Mutations in a nanobody against tRNA 2-thiouridine synthesizing protein A

The target was tRNA 2-thiouridine synthesizing protein A from Gammaproteobacteria.

Target sequence: MNNDQQEKTGVSIMNSDETGSVTIDTTGMRCPMPLLKLKQALNTIRAGECIQLVSTDAGSQRDIPAFIAMTNHELKQQCEREGEYRFWVIKGDAV

Starting nanobody, numbered sequentially along its chain: DVQLVESGGGLVQPGGSLRLSCVASGFTFSSYGMGWVRQAPGKGLEWVSYIDENGFQLYADSVEGRFAISRDNAKNTLYLQMNRLKPEDTAVYYCAKEYDSGEYYEDPFADIAGQGTQVTVSS

Here is the predicted structure of the unmutated complex.
Amino acid sequence: MNNDQQEKTGVSIMNSDETGSVTIDTTGMRCPMPLLKLKQALNTIRAGECIQLVSTDAGSQRDIPAFIAMTNHELKQQCEREGEYRFWVIKGDAV
Amino acid sequence: DVQLVESGGGLVQPGGSLRLSCVASGFTFSSYGMGWVRQAPGKGLEWVSYIDENGFQLYADSVEGRFAISRDNAKNTLYLQMNRLKPEDTAVYYCAKEYDSGEYYEDPFADIAGQGTQVTVSS
Repeated sequence: MNNDQQEKTGVSIMNSDETGSVTIDTTGMRCPMPLLKLKQALNTIRAGECIQLVSTDAGSQRDIPAFIAMTNHELKQQCEREGEYRFWVIKGDAV
Repeated sequence: DVQLVESGGGLVQPGGSLRLSCVASGFTFSSYGMGWVRQAPGKGLEWVSYIDENGFQLYADSVEGRFAISRDNAKNTLYLQMNRLKPEDTAVYYCAKEYDSGEYYEDPFADIAGQGTQVTVSS
């Protein structure tokens, strides 16, 4: 168990829940697919639960934060490593 | 029964402007995100812009700052304002409806229902 964490180097590191509730892999997909898949996934979880979105589309670095800012959801963390962009999004209350 | 009718294309000089319209029927327009895709001669489909049901807008890098997507839910109409047009914008432009929530598809624009409208930018 040689340090179980293969820490992502060269990018911002975040680790809230190692497992996250759901990981949505959109690697290989181009804009707007990462956003649309995130929207779909957010409809399948409860408030307070977390989705990890994985994208290889560089535009996601702008588009995902901008989308979340218009919602009650929370972008807890984002990072990039070797052309993969990861976003941890906490589902907000529907209120 | 989904129908999408695009219009507003034409021939324009580089630097010119066009406004495309897409009249939708056969579904509850206000409940869905909508987008524009285009197909240049001899090329595959290229996504252009998206607007969700709440008005969040998204653009391909090649058109950001030049194109503006909008919607009028009372008229079931989607718009694309295209400014500072370039020859590489020449294409047939199609309106596209986002798939139903909870469905997973490889390409949200595979279900193109309209005939498209031709935009030609030529010097």

All structures and binding outcomes described here were predicted by computation, and none was measured in an assay.

The first mutant, Q57P, was a poorer predicted binder than the starting design. Neither glutamine nor proline at this position made lasting contact with the target, so the contacts did not explain the loss. Proline restricts the backbone, and it may have disturbed the neighbouring binder residues F56 and L58.

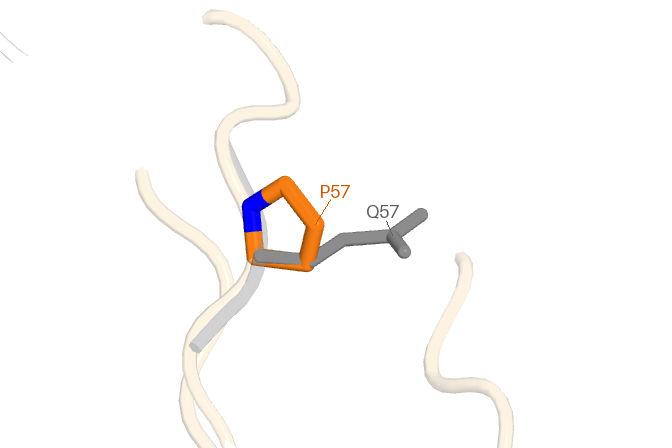
Close-up of Q57P, with the old side chain in gray and the new one in orange; target residues, blue in the close-ups, are too distant to appear here. These views use one predicted model apiece and draw its polar contacts as dashes; the discussion ignores those that don't recur across predictions.

F56V also gave a poorer predicted binder than the start. The binder's phenylalanine had rested against L35, A66, F67 and M70, a nonpolar patch on the target's helices, whereas valine reached only M70. New backbone hydrogen bonds formed elsewhere, to target K37 and Q40, but apparently did not make up for the lost coverage.

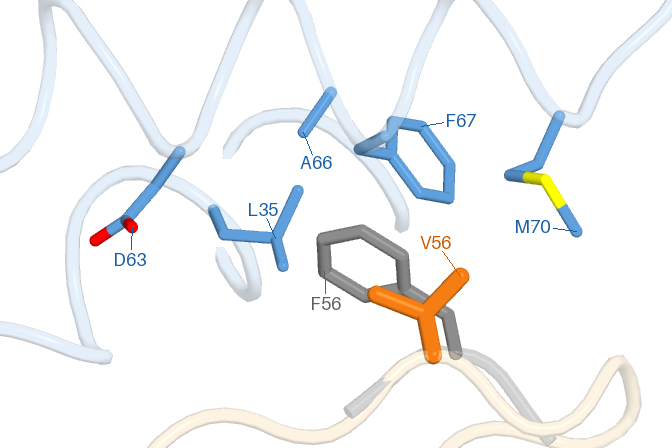
F56V beside target residues L35, D63, A66, F67 and M70.

With E53T, the nanobody was again a poorer predicted binder. Its glutamate had formed a salt bridge with target K39, while the shorter, uncharged threonine kept no regular contact. Loss of that charge pair was the likely cause.

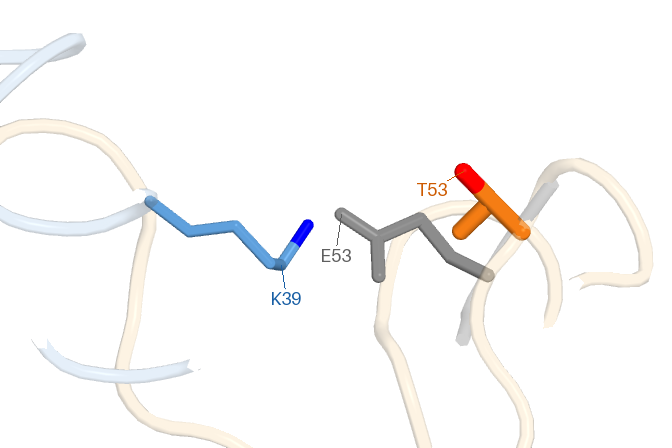
E53T and target residue K39.

L58K made a poorer predicted binder as well. Leucine had lain against target P32, L35 and D63. Lysine formed a salt bridge with D63 and touched C31, but gave up P32 and L35, suggesting that the nonpolar fit was worth more here than an added charge pair.

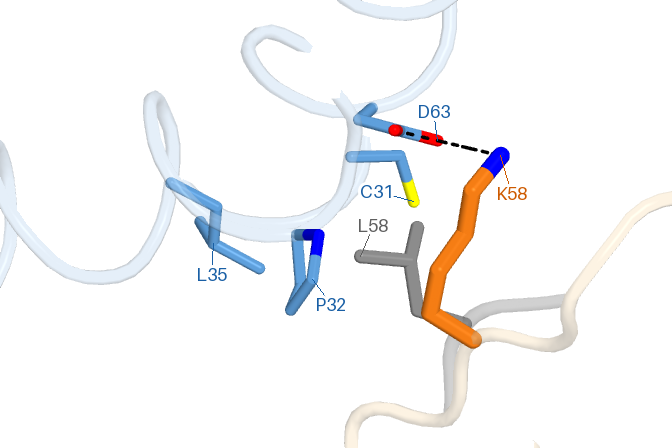
L58K with target residues C31, P32, L35 and D63.

Y105A left predicted binding about the same, and the starting design remained the best design so far. The tyrosine had only grazed target M33, while the alanine made a backbone hydrogen bond to target K37. Binder F109 also replaced E98 against target L36. The ring seemed dispensable in this setting.

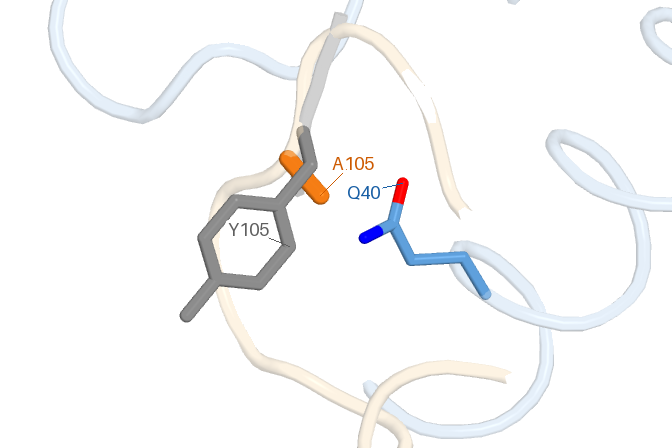
Y105A near target Q40, with the old binder laid onto the new pose.

The L58Y mutant was a far poorer predicted binder. It could not be placed reliably on the target, so no new contacts could be described. A rigid aromatic ring may have been too bulky for the space that leucine occupied among target P32, L35 and D63.

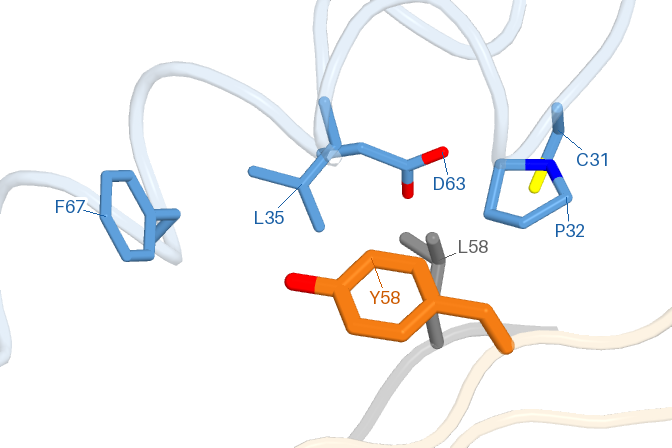
L58Y with target residues C31, P32, L35, D63 and F67.

F56M yielded a poorer predicted binder than the start. Methionine kept contact with target L35, A66 and F67 and added D63, but it lost M70, and the nanobody shifted on the target. Together with the valine result, this suggested that nonpolar character alone was insufficient and that the patch favored a broad, flat ring.

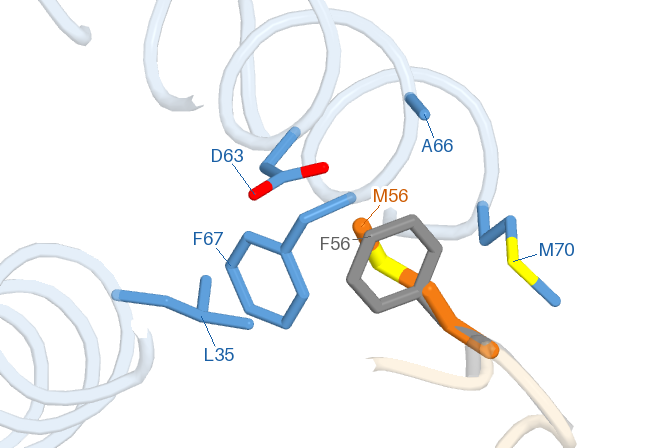
F56M with target L35, D63, A66, F67 and M70, the old binder superimposed on the new pose.

Y50K produced a far poorer predicted binder. The tyrosine had leaned against target L36 and hydrogen-bonded to target K39, whereas the mutant had no dependable modelled position. A lysine here would bring positive charge close to K39, so repulsion may have compounded the loss of the ring.

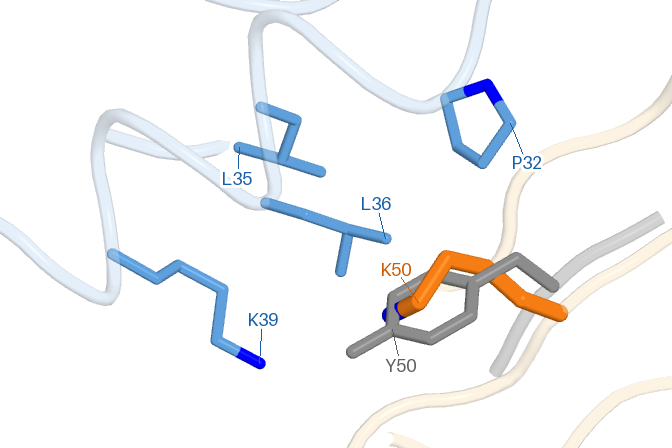
Y50K beside target residues P32, L35, L36 and K39.

Y50Q, at the same position, was a poorer predicted binder than the start. Glutamine touched target P32 but preserved neither the L36 contact nor the hydrogen bond to K39, and binder E98 also came away from L36. A neutral polar side chain seemed less disruptive than lysine, though still no substitute for tyrosine.

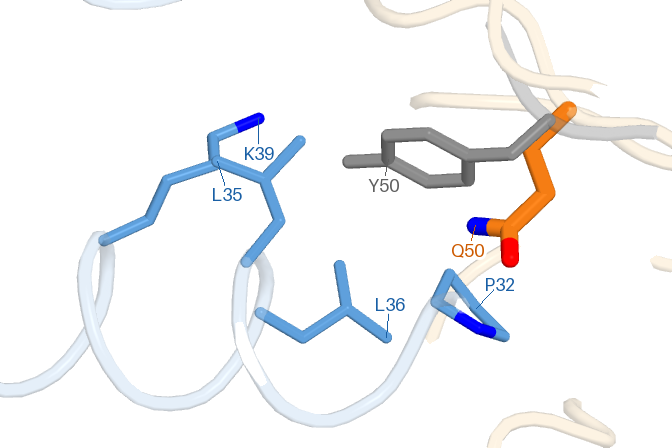
Y50Q with target residues P32, L35, L36 and K39.

The Y50D mutant was likewise a poorer predicted binder. Aspartate only brushed target P32 and L36 and, despite its complementary charge, made no salt bridge with K39. Binder E53 lost its own bridge to that lysine, and E98 lost contact with L36. The tyrosine's size and reach may have helped to organize this whole region.

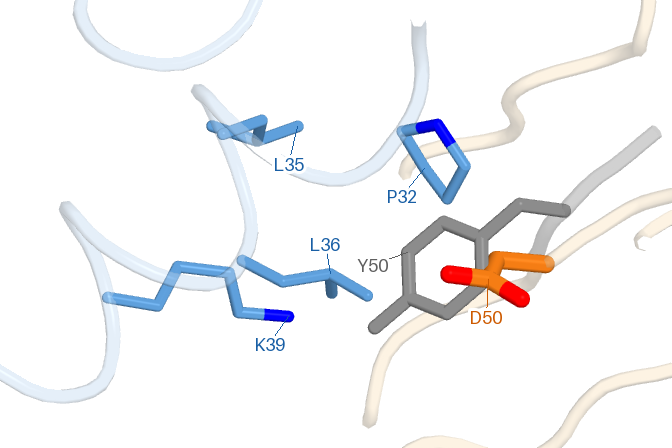
Y50D and target residues P32, L35, L36 and K39.

L58F resulted in a far poorer predicted binder. As with tyrosine, leucine's contacts with target P32, L35 and D63 gave way to a complex too uncertain to interpret. Because phenylalanine has no hydroxyl, the shared outcome pointed to the size or shape of the ring.

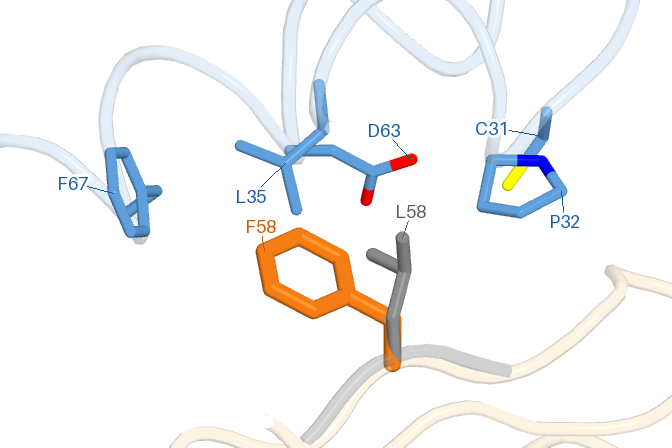
L58F laid onto the earlier design's pose, with target C31, P32, L35, D63 and F67.

Y104G was neither a clearly better nor a clearly poorer predicted binder, and it was not retained. The tyrosine had lain along target K37 and Q40, while glycine made no persistent contact. Binder F109 again took over from E98 at target L36. Either the ring contributed little or this rearrangement offset its removal.

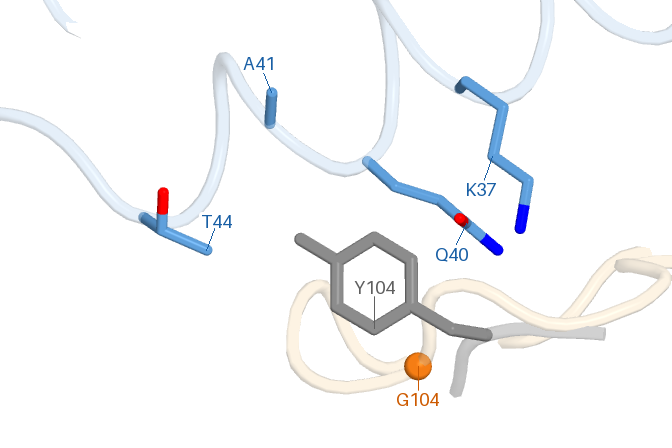
Y104G with target residues K37, Q40, A41 and T44.

A110G gave a better predicted binder and became the best design so far. Neither alanine nor glycine was in sustained contact with the target, leaving the gain unexplained by contacts. The position lay near the end of the nanobody's long third binding loop, where the backbone freedom of glycine may have let the loop settle more favorably.

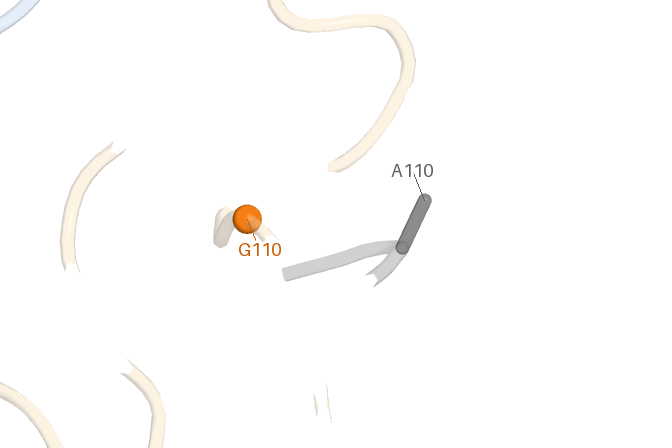
A110G with the old binder laid onto the new pose and no target residue near enough to be drawn.

E53T, now added to the A110G design, made a far poorer predicted binder than that design. The salt bridge to target K39 disappeared as before, and binder Y104 also lost its contact with target K37. A loss in both backgrounds strengthened the case for an acidic side chain at position 53.

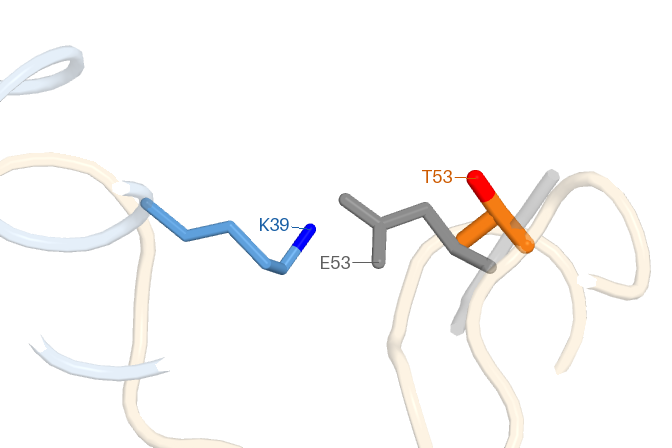
E53T shown with target residue K39.

L58Y on the A110G background was also a far poorer predicted binder. Once more, replacing the leucine that met target P32, L35 and D63 left no trustworthy arrangement of the two proteins. The glycine in the third loop evidently did not make a ring at position 58 acceptable.

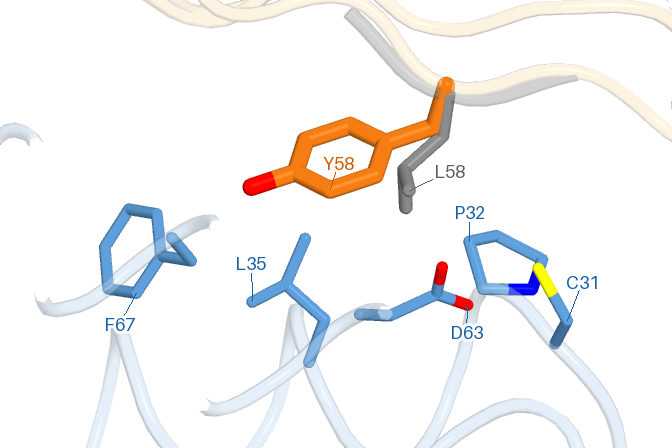
L58Y superimposed on the earlier design's pose, with target C31, P32, L35, D63 and F67.

L58N was a poorer predicted binder than the best design so far. Asparagine, close to leucine in size, stayed against target D63 and hydrogen-bonded to it, but left P32 and L35. The salt bridge between binder E64 and target R62 was lost too. As with lysine, a polar interaction with D63 seemed a poor exchange for nonpolar contact.

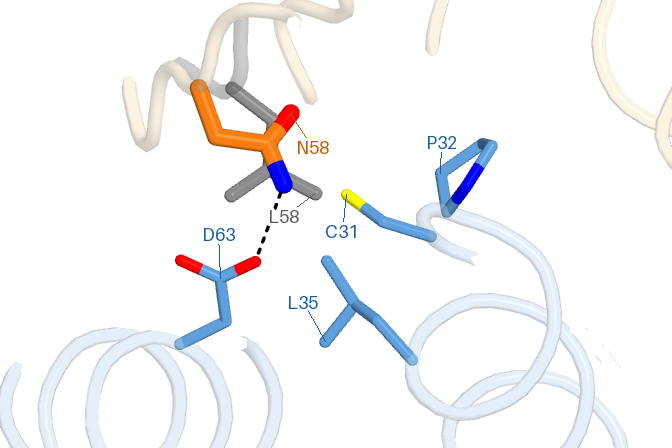
L58N beside target residues C31, P32, L35 and D63.

F56Q turned the A110G design into a far poorer predicted binder. Glutamine hydrogen-bonded to the target backbone at D63 and F67 and touched A66 and F67, but no longer reached L35 or M70. Among other changes, binder D61 came near the like-charged target D57, and binder W47 and E103 lost their respective contacts with C31 and Q40. The new hydrogen bonds probably could not repay the cost of placing an amide on a nonpolar patch.

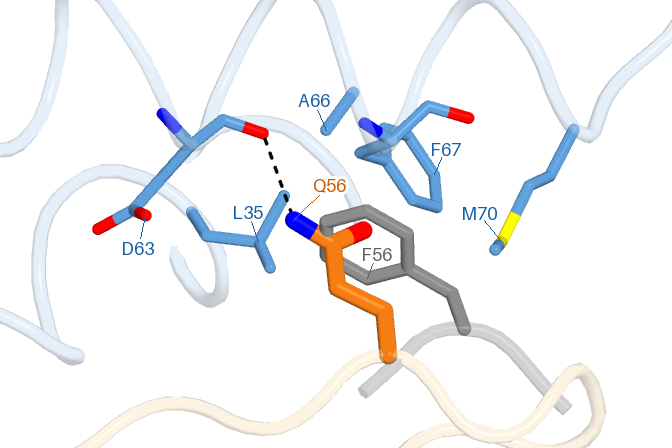
F56Q with target residues L35, D63, A66, F67 and M70.

With E53L, the result was a far poorer predicted binder than the best design so far. Leucine found no stable partner to replace the salt bridge with target K39, and the backbone hydrogen bond from binder E103 to target Q40 was lost. Since both a small polar and a larger nonpolar replacement fared badly, the charge was probably what mattered.

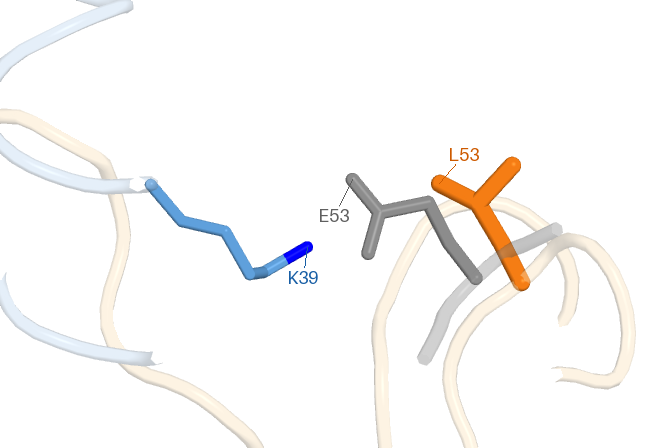
E53L and target residue K39.

D52L made a better predicted binder than the A110G design and was carried forward. Aspartate had made only glancing contact with target K39 and F67, whereas leucine settled against both, although binder Y104 lost its contact with K37. Leucine plausibly suited the aromatic ring of F67 and the hydrocarbon stem of K39, whose charged tip remained paired with binder E53 and E98.

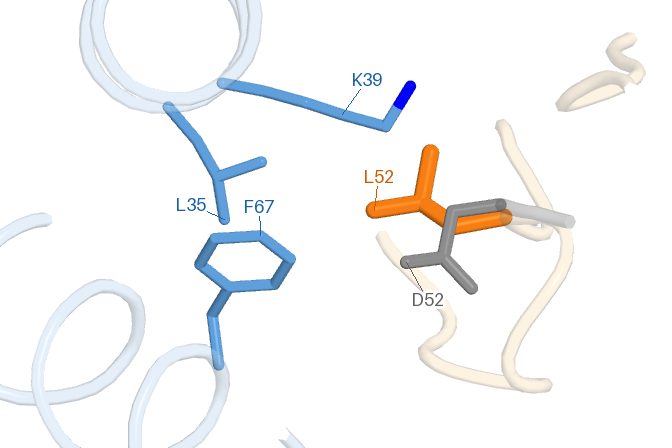
D52L with target residues L35, K39 and F67.

The best design overall was D52L+A110G, a far better predicted binder than the starting nanobody, with a confidently modelled interface.

Final sequence: DVQLVESGGGLVQPGGSLRLSCVASGFTFSSYGMGWVRQAPGKGLEWVSYILENGFQLYADSVEGRFAISRDNAKNTLYLQMNRLKPEDTAVYYCAKEYDSGEYYEDPFGDIAGQGTQVTVSS

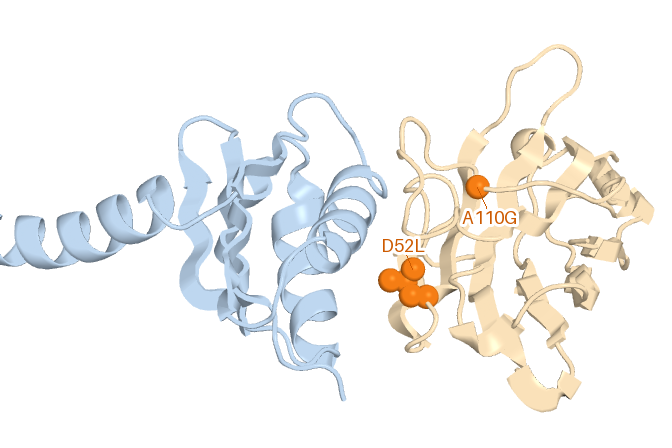
The whole final complex, with the target in pale blue, the binder in pale orange and the mutations D52L+A110G as orange spheres.

The predictions favored a binder that covered the target's nonpolar surface with closely fitting side chains. Phenylalanine at binder position 56 spanned target L35, A66, F67 and M70, leucine at 58 fitted against P32, L35 and D63, and tyrosine at 50 met P32 and L36. Leucine at 52 extended this cover across F67 and K39. Next to it, the predictions favored glutamate at 53, which shared target K39 with binder E98.

Around this core in the final model, binder W47 and P108 lay against the target stretch from C31 to M33, and binder D61 paired with R30. Binder N54 hydrogen-bonded to the backbone of M70, while the backbones of E103 and Y105 bonded to target Q40 and K37. The rings at binder positions 104 and 105 could each be removed from the starting design with little predicted effect, and glycine was preferred to alanine at 110 without any lasting contact.

The changes to avoid, by these predictions, were aromatic or polar residues at 58, smaller, more flexible or polar residues at 56, charged or amide replacements at 50, especially lysine, and loss of the negative charge at 53. Trading an established nonpolar contact for a new hydrogen bond or salt bridge was disfavored at both 56 and 58. The favored change at the interface put a nonpolar side chain where a charged one had been little used, and left the neighbouring salt bridges to target K39 intact.